Q: What is the target?

A: It is a bacterial protein of the tautomerase family, and the binder is a nanobody of 118 residues.

Q: Here are the starting sequences.

Target: MPLSKIEVCYSHLPTTVQALMNAVIQAQREVLQIPEHDRHIRYIEHRPEHFWIPPNKSQKYTLIEICMFYGRSIETKKKLYQTLVKNLTELGIPKDDIFILLQEQALENWGIRGGIAASEIDLGFKVEI

Nanobody: QVQLQESGGGLVQAGGSLRLSCAASGYTGGFFPMGWYRQAPGKEREFVAAIFLGGTIYYADSVKGRFTISRDNAKNTVYLQMNSLKPEDTAVYYCAAEAFTGEEYIYWGQGTQVTVSS

In silico complex, binder last:
């Protein structure tokens, strides 16, 4: 199950925060075919002085970090990036202000269901190539 | 200076309709995400509807199917068509928008009263 963070230094209205989180989750649901009810996402707003923005980016700079199970194909990852950008630009985030970091972790690195390694559990699906 | 001006509020009987408008001025940047919130006496301000840059629209469950948000880009104005009004829709309705003006602001209008009598 993906763990996601959205990090910004620009305040948004409450409904915009909800829309941003939904945009990320919908991209994952469409591309990664994850279970509908599994939503592990956090929205983090930084003080501007604690969030140094890269050159040539605006204050709408939006950092998306997604940690997921290892094993997705490069084609799936490319589609995920494209879908994330599409969904976020539809909300008004400029595409050049979107930065995506994807981290993959082997199943033994996930402690779930009360402290059991995911490698020791029947998850009810197979790792996609 | 960004300003949001609501209009179209008033008194209406249950089952009636009203159309709210919110005109934005003083902003030359890109699009606002624009929307509507409302606050009944003694309650917290709650979300009603929003329209985003690409045309994505969100509604609160309590108004879905009865309210319609739309935008006129030429007039920099957002509208809320409120149909099948109920007494529980009685509130002050606030226009809200996001505009980055160099110091990041969420902007609110002064509010317009909507009263639905039974």
């Amino acid at each position: 199950m993906p763990l996601s963070k959205i990090e910004v230094c620009y305040s948004h209205l409450p409904t915009t925060v909800q829309a941003l989180m939904n945009a990320v989750i919908q991209a994952q649901r469409e591309v990664l075919q994850i279970p509908e009810h599994d939503r592990h996402i956090r929205y983090i707003e930084h003080r501007p002085e604690h969030f140094w923005i890269p050159p040539n980016k605006s204050q709408k700079y939006t950092l998306i970090e997604i940690c997921m199970f290892y094993g997705r194909s490069i084609e799936t990852k490319k589609k995920l990036y494209q879908t994330l950008v599409k969904n976020l630009t539809e909300l008004g985030i400029p595409k050049d202000d979107i930065f995506i970091l994807l981290q993959e972790q082997a199943l033994e690195n996930w402690g779930i269901r009360g402290g059991i390694a995911a490698s020791e559990i029947d998850l009810g699906f197979k790792v996609e190539i | 200076q960004v300003q949001l001006q609501e209009s179209g509020g008033g008194l209406v009987q249950a089952g009636g309709s009203l159309r709210l408008s919110c005109a934005a001025s003083g902003y030359t940047g890109g699009f606002f995400p624009m929307g509507w919130y409302r606050q009944a006496p003694g309650k917290e301000r709650e979300f009603v509807a929003a329209i985003f840059l690409g045309g994505t629209i969100y509604y609160a469950d309590s108004v879905k199917g009865r309210f319609t948000i739309s935008r006129d880009n030429a007039k920099n104005t957002v509208y809320l068509q409120m149909n099948s009004l109920k007494p529980e829709d009685t509130a002050v309705y606030y226009c809200a928008a996001e505009a980055f003006t160099g110091e990041e602001y969420i902007y609110w209008g002064q509010g317009t009263q909507v009263t639905v009598s039974s």

Where is the site?

A: It spans target residues C9 to L13, S58 to K60 and G92 to P94 in loops, and T15, T16, A19 and T89 to L91 in helices. Numbering is sequential along each chain, not an antibody scheme. All structures and binding effects here come from computation, not measurement. Each trial modifies the parent, the best nanobody so far.

Q: What does Y58W+E98R do in the first trial?

A: It is predicted to be strongly deleterious, and the variant has no reliable pose. In the parent, CDR2 residue Y58 rests against target A19, while E98 in CDR3 hydrogen-bonds to target H12, T16 and the L13 backbone. A long, positive arginine probably cannot replace that acceptor, though the bulkier tryptophan may share the blame.

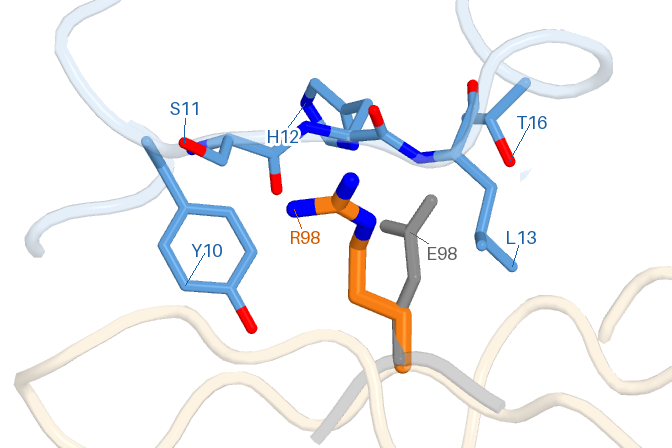
E98R, with the variant laid onto the parent's pose near target H12, L13 and T16, showing the old side chain in gray, the new one in orange and target residues in blue. Each close-up shows one of several predicted models, with close polar atoms joined by dashes; some don't hold up in repeat predictions, and the text doesn't count them.

Q: What about P33M+F52Y?

A: Predicted affinity is much higher, and this becomes the parent. In CDR2, Y52 keeps the phenylalanine's contacts with target T16 and L91, gives up A19 and adds a hydrogen bond to T16. M33 in CDR1 only grazes the target, but neighboring F32 now meets target H12, L91 and G92. Some contacts go, including binder G54's backbone bond to target E90. The new hydroxyl and F32's packing plausibly help, but neither change is tested alone.

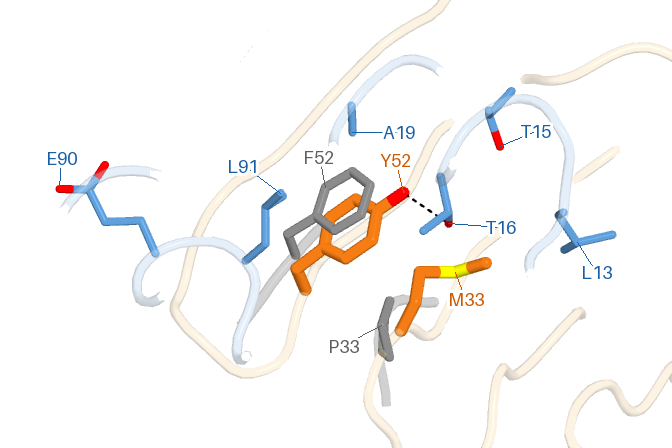
F52Y and P33M beside target L13, T16, A19 and L91.

Q: How does F32L+Y58F+Y105K fare?

A: Predicted affinity is much lower. The F32 ring reaches target H12, K60, L91, G92 and I93, whereas leucine keeps only G92. In CDR3, Y105 lies against target Y10 and hydrogen-bonds to Q59, while lysine just brushes S11. F58 retains target A19 and adds L91, so the two lost rings are the likelier causes.

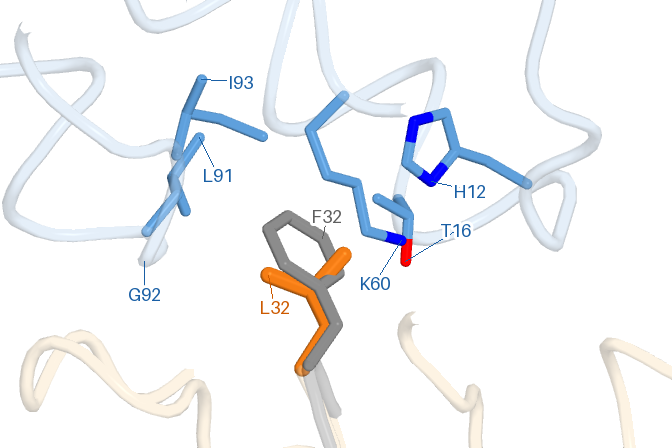
F32L with target H12, K60, L91, G92 and I93.

Q: And M33F+A96L?

A: The pair is predicted to be strongly deleterious. Both larger side chains now press against target L13, which their predecessors hardly reached. However, binder Y37 loses L13, E98 loses its packing with target T16, and Y105 loses its bond to target Q59. The added bulk may displace existing contacts.

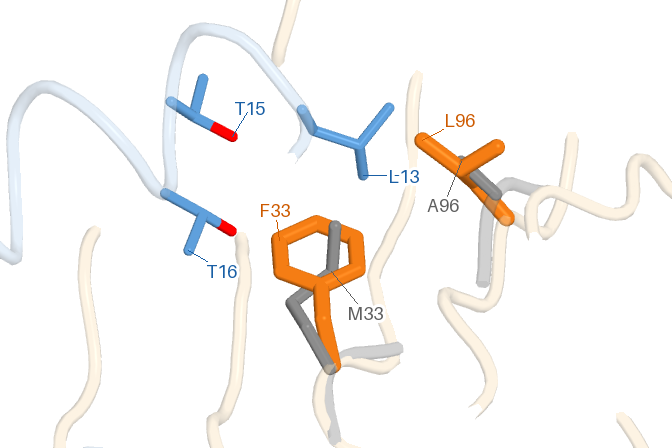
M33F and A96L near target L13, T15 and T16.

Q: What happens with Y52S alone?

A: Predicted affinity is far lower, with no dependable pose. Serine has a hydroxyl too, but lacks the ring that covers target T16 and L91, and is probably too short to bond to T16 as tyrosine does.

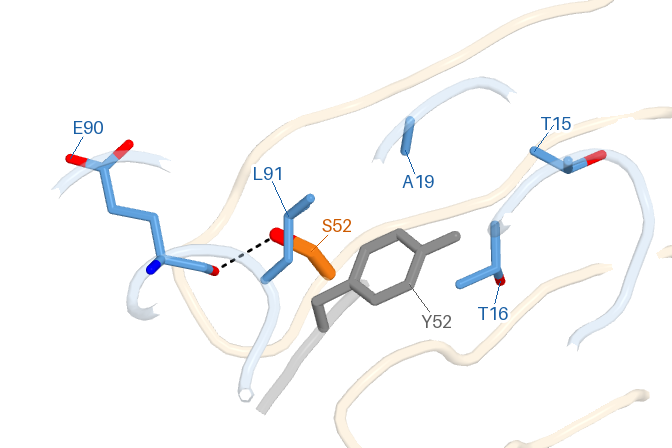
Y52S with target T16, A19 and L91.

Q: What does Y52M+A99T+Y105N give?

A: It is predicted to be highly deleterious. M52 keeps target L91 but loses T16. In CDR3, T99 lacks the alanine's backbone bond to target K60, and N105 trades target Y10 and Q59 for S11. Binder F32 also loses K60. With losses in every CDR, no one change can be blamed.

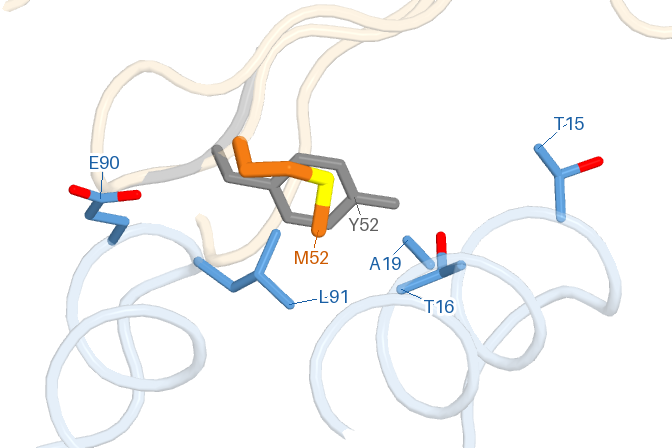
Y52M among target T16, A19 and L91.

Q: How about L53P in CDR2?

A: Predicted affinity is lower. Leucine only skims target L91 and G92, whereas proline sits against G92. Binder G54 gains a backbone bond to target E90, but T56 loses its bonds there and F32 loses target K60. Proline's restricted backbone may shift the loop at a net cost, despite some new contacts.

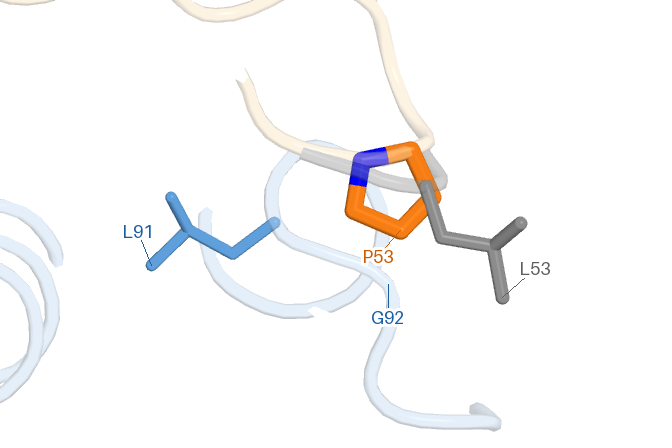
L53P beside target L91 and G92.

Q: What is the outcome of F32L+Y52F+G102N?

A: The combination is predicted to be strongly deleterious. L32 reaches target H12 and G92 but not K60, L91 or I93. F52 regains target A19 but has no hydroxyl for T16. In CDR3, N102 adds a hydrogen bond to target Q59, while A99 and F100 lose target K60 and P94, respectively. The new bond apparently cannot offset these losses.

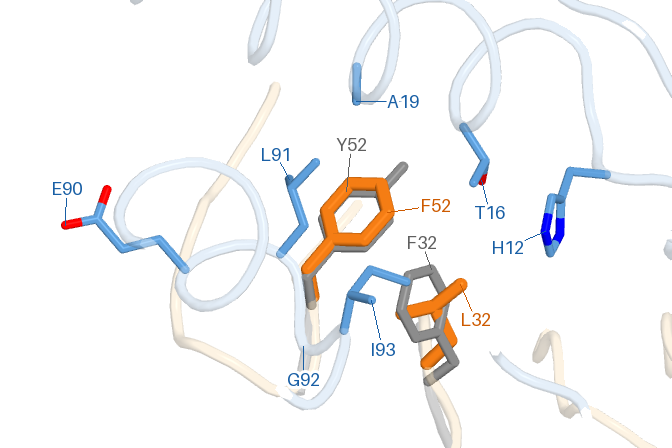
F32L and Y52F with target H12, T16, L91 and G92.

Q: What does Y58K do?

A: Predicted affinity is much lower, and no trustworthy pose emerges. Tyrosine lies against the methyl group of target A19, with L91 nearby. A charged lysine is probably a poor match for this nonpolar patch.

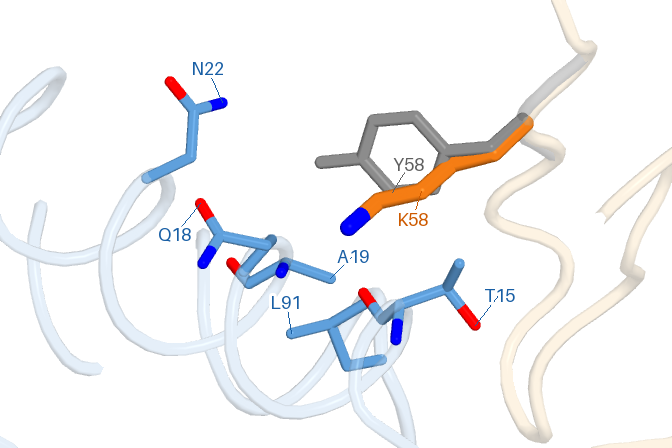
Y58K, with the variant laid onto the parent's pose, near target T15, A19 and L91.

Q: And Y52V+T56N?

A: These are predicted to be highly deleterious together, leaving the pose uncertain. Valine has neither the reach nor the hydroxyl that Y52 brings to target T16. In the parent, T56 bonds to the target's E90 backbone and touches L91. Given the serine result, position 52 could suffice to explain the drop, but N56 may contribute.

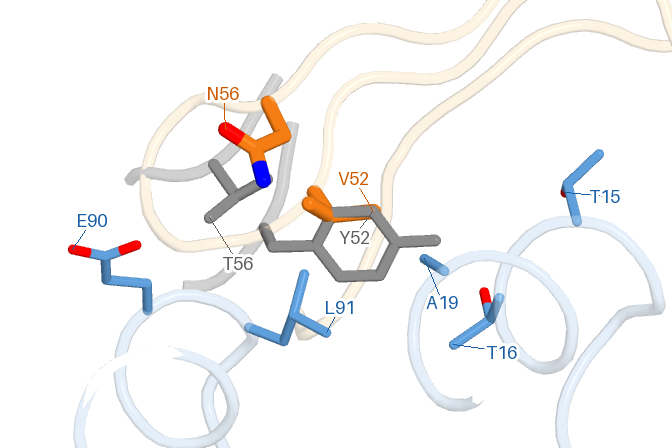
Y52V and T56N near target T16, E90 and L91.

Q: How does G55Y+E98T turn out?

A: Predicted affinity is far lower, and the complex cannot be modelled with confidence. G55 in CDR2 makes a backbone bond to target E90, perhaps in a conformation that suits glycine. Threonine is shorter than E98 and uncharged, so it is unlikely to bridge target H12, L13 and T16. Either change could be responsible.

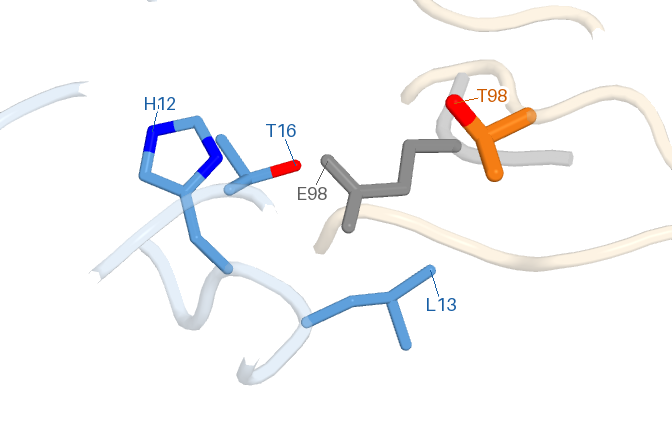
E98T with target H12, L13 and T16.

Q: What about G30N+T101R+E103P?

A: The set is predicted to be beneficial and becomes the parent. In CDR3, R101 lies against target Q59, which threonine only grazed, although binder A99 loses its backbone bond to target K60. Positions 30 and 103 make no lasting target contact before or after. Arginine's reach may help, or proline may stiffen the loop, but the trial does not separate them.

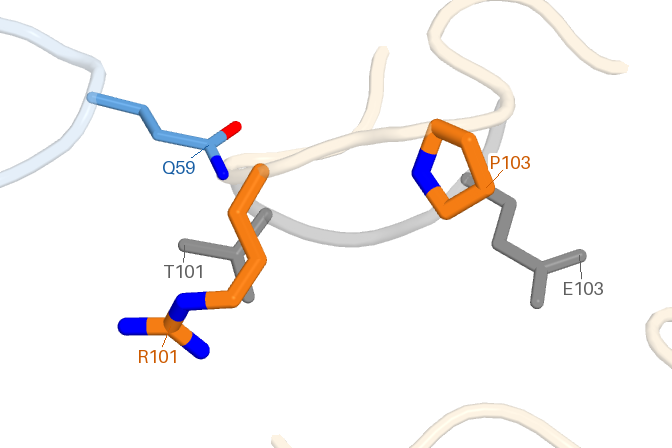
T101R and E103P with target Q59.

Q: What does Y58L do?

A: Predicted affinity is higher, so this change is carried forward too. Leucine only brushes target T15 and A19, where tyrosine sat firmly against A19, and binder F100 gains a backbone bond to target K60. The local contacts do not explain the gain. A smaller side chain that is uncharged, unlike lysine, may let the nanobody settle better.

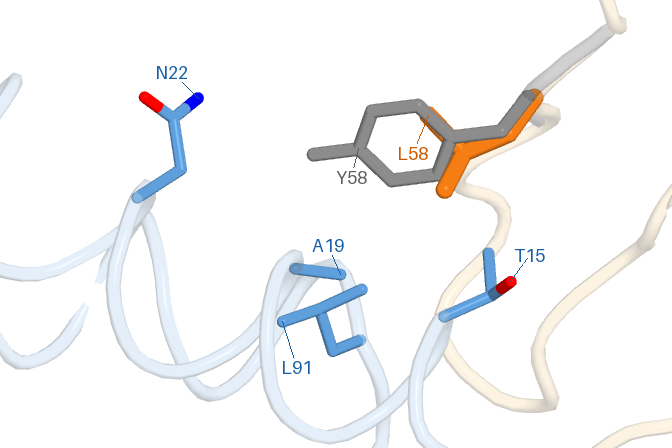
Y58L near target T15, A19 and L91.

Q: How does F32G+Y52F+Y105I compare?

A: It is predicted to be strongly deleterious. Glycine leaves only faint contact with target L91 and G92 where F32 spread widely. F52 again lacks the bond to target T16, and I105 keeps target Y10 but loses S11 and Q59. The backbone bonding to target E90 also shifts from binder G55 and T56 to G54. Any of these losses may contribute.

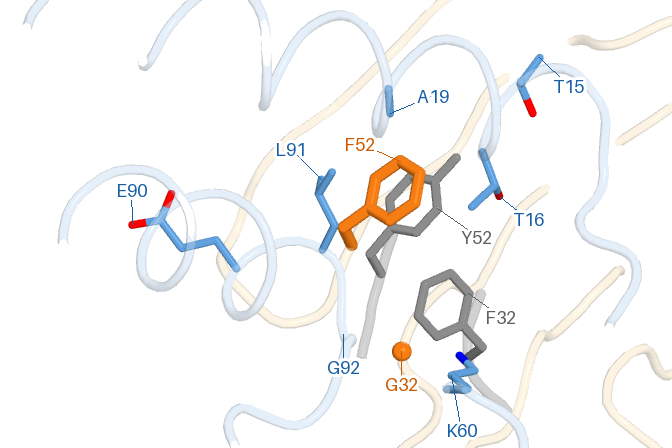
Y52F and F32G with target T16, K60, L91 and G92.

Q: And G54H+T56N?

A: Predicted affinity is much lower. H54 bonds to the target's T89 backbone and contacts G92, both of which glycine merely skimmed. N56 keeps target L91, but both it and binder G55 lose their bonds to target E90, and F100 loses its bond to target K60. The changes may pull CDR2 out of its backbone pairing.

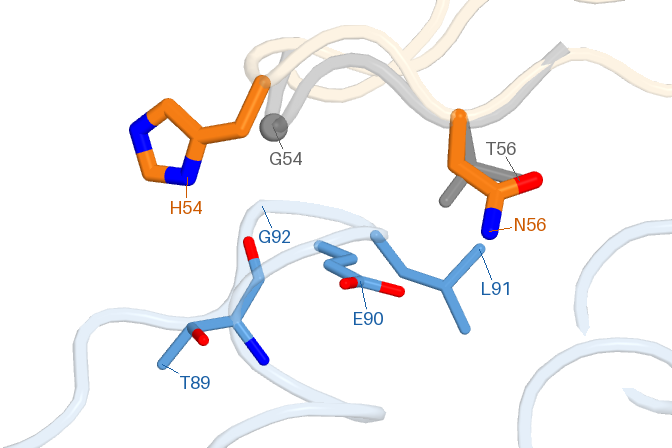
G54H and T56N beside target T89, E90, L91 and G92.

Q: What happens with F32H?

A: The change is predicted to be highly deleterious. Histidine keeps target H12 and G92 and bonds to the L91 backbone, but gives up packing with K60, L91 and I93. Binder F100 and Y105 also lose their bonds to target K60 and Q59. This lone change suggests that the spot favors a large nonpolar ring, consistent with the leucine and glycine variants.

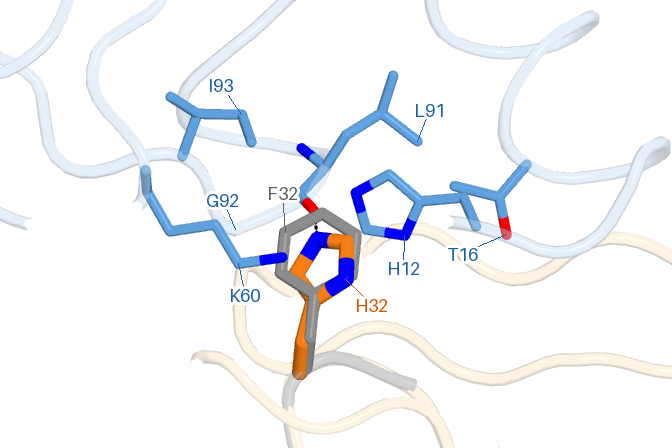
F32H with target H12, K60, L91, G92 and I93.

Q: Which design is best overall?

A: It is the one carrying G30N+P33M+F52Y+Y58L+T101R+E103P. Its predicted affinity is much higher than the starting nanobody's, and its interface is modelled with confidence.

Final nanobody: QVQLQESGGGLVQAGGSLRLSCAASGYTGNFFMMGWYRQAPGKEREFVAAIYLGGTILYADSVKGRFTISRDNAKNTVYLQMNSLKPEDTAVYYCAAEAFRGPEYIYWGQGTQVTVSS

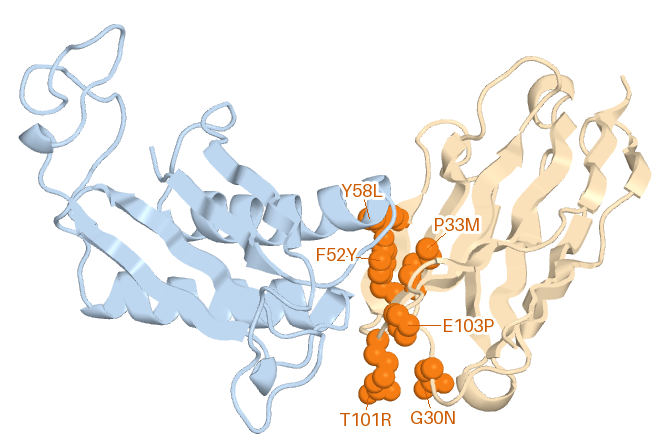
The whole final complex, with the target in pale blue, the binder in pale orange and side chains that differ from the start as orange spheres.

Q: What does this target want from a binder?

A: The predictions favor phenylalanine at binder position 32, spanning target H12, K60 and L91 to I93, and tyrosine at 52, covering target L91 and bonding to T16. At 58, by target A19, they favor leucine over tyrosine and disfavor lysine. Each of these positions has support from a single change.

They also favor keeping binder E98 as an acceptor for target H12, L13 and T16, Y105 as a ring with a hydroxyl by target Y10 and Q59, and G55 and T56 paired with the target's E90 backbone, although these are only changed in combinations. In the final model, the binder's residues 100 to 102 hold target Q59 and K60, while Y37, F47, I106 and W108 cover the patch around target L13 and T15.

The predictions argue against smaller or more polar replacements at binder position 32, loss of the tyrosine at 52, proline at 53 and added bulk at 33 and 96 together. They do not favor a new contact that comes at the cost of established ones.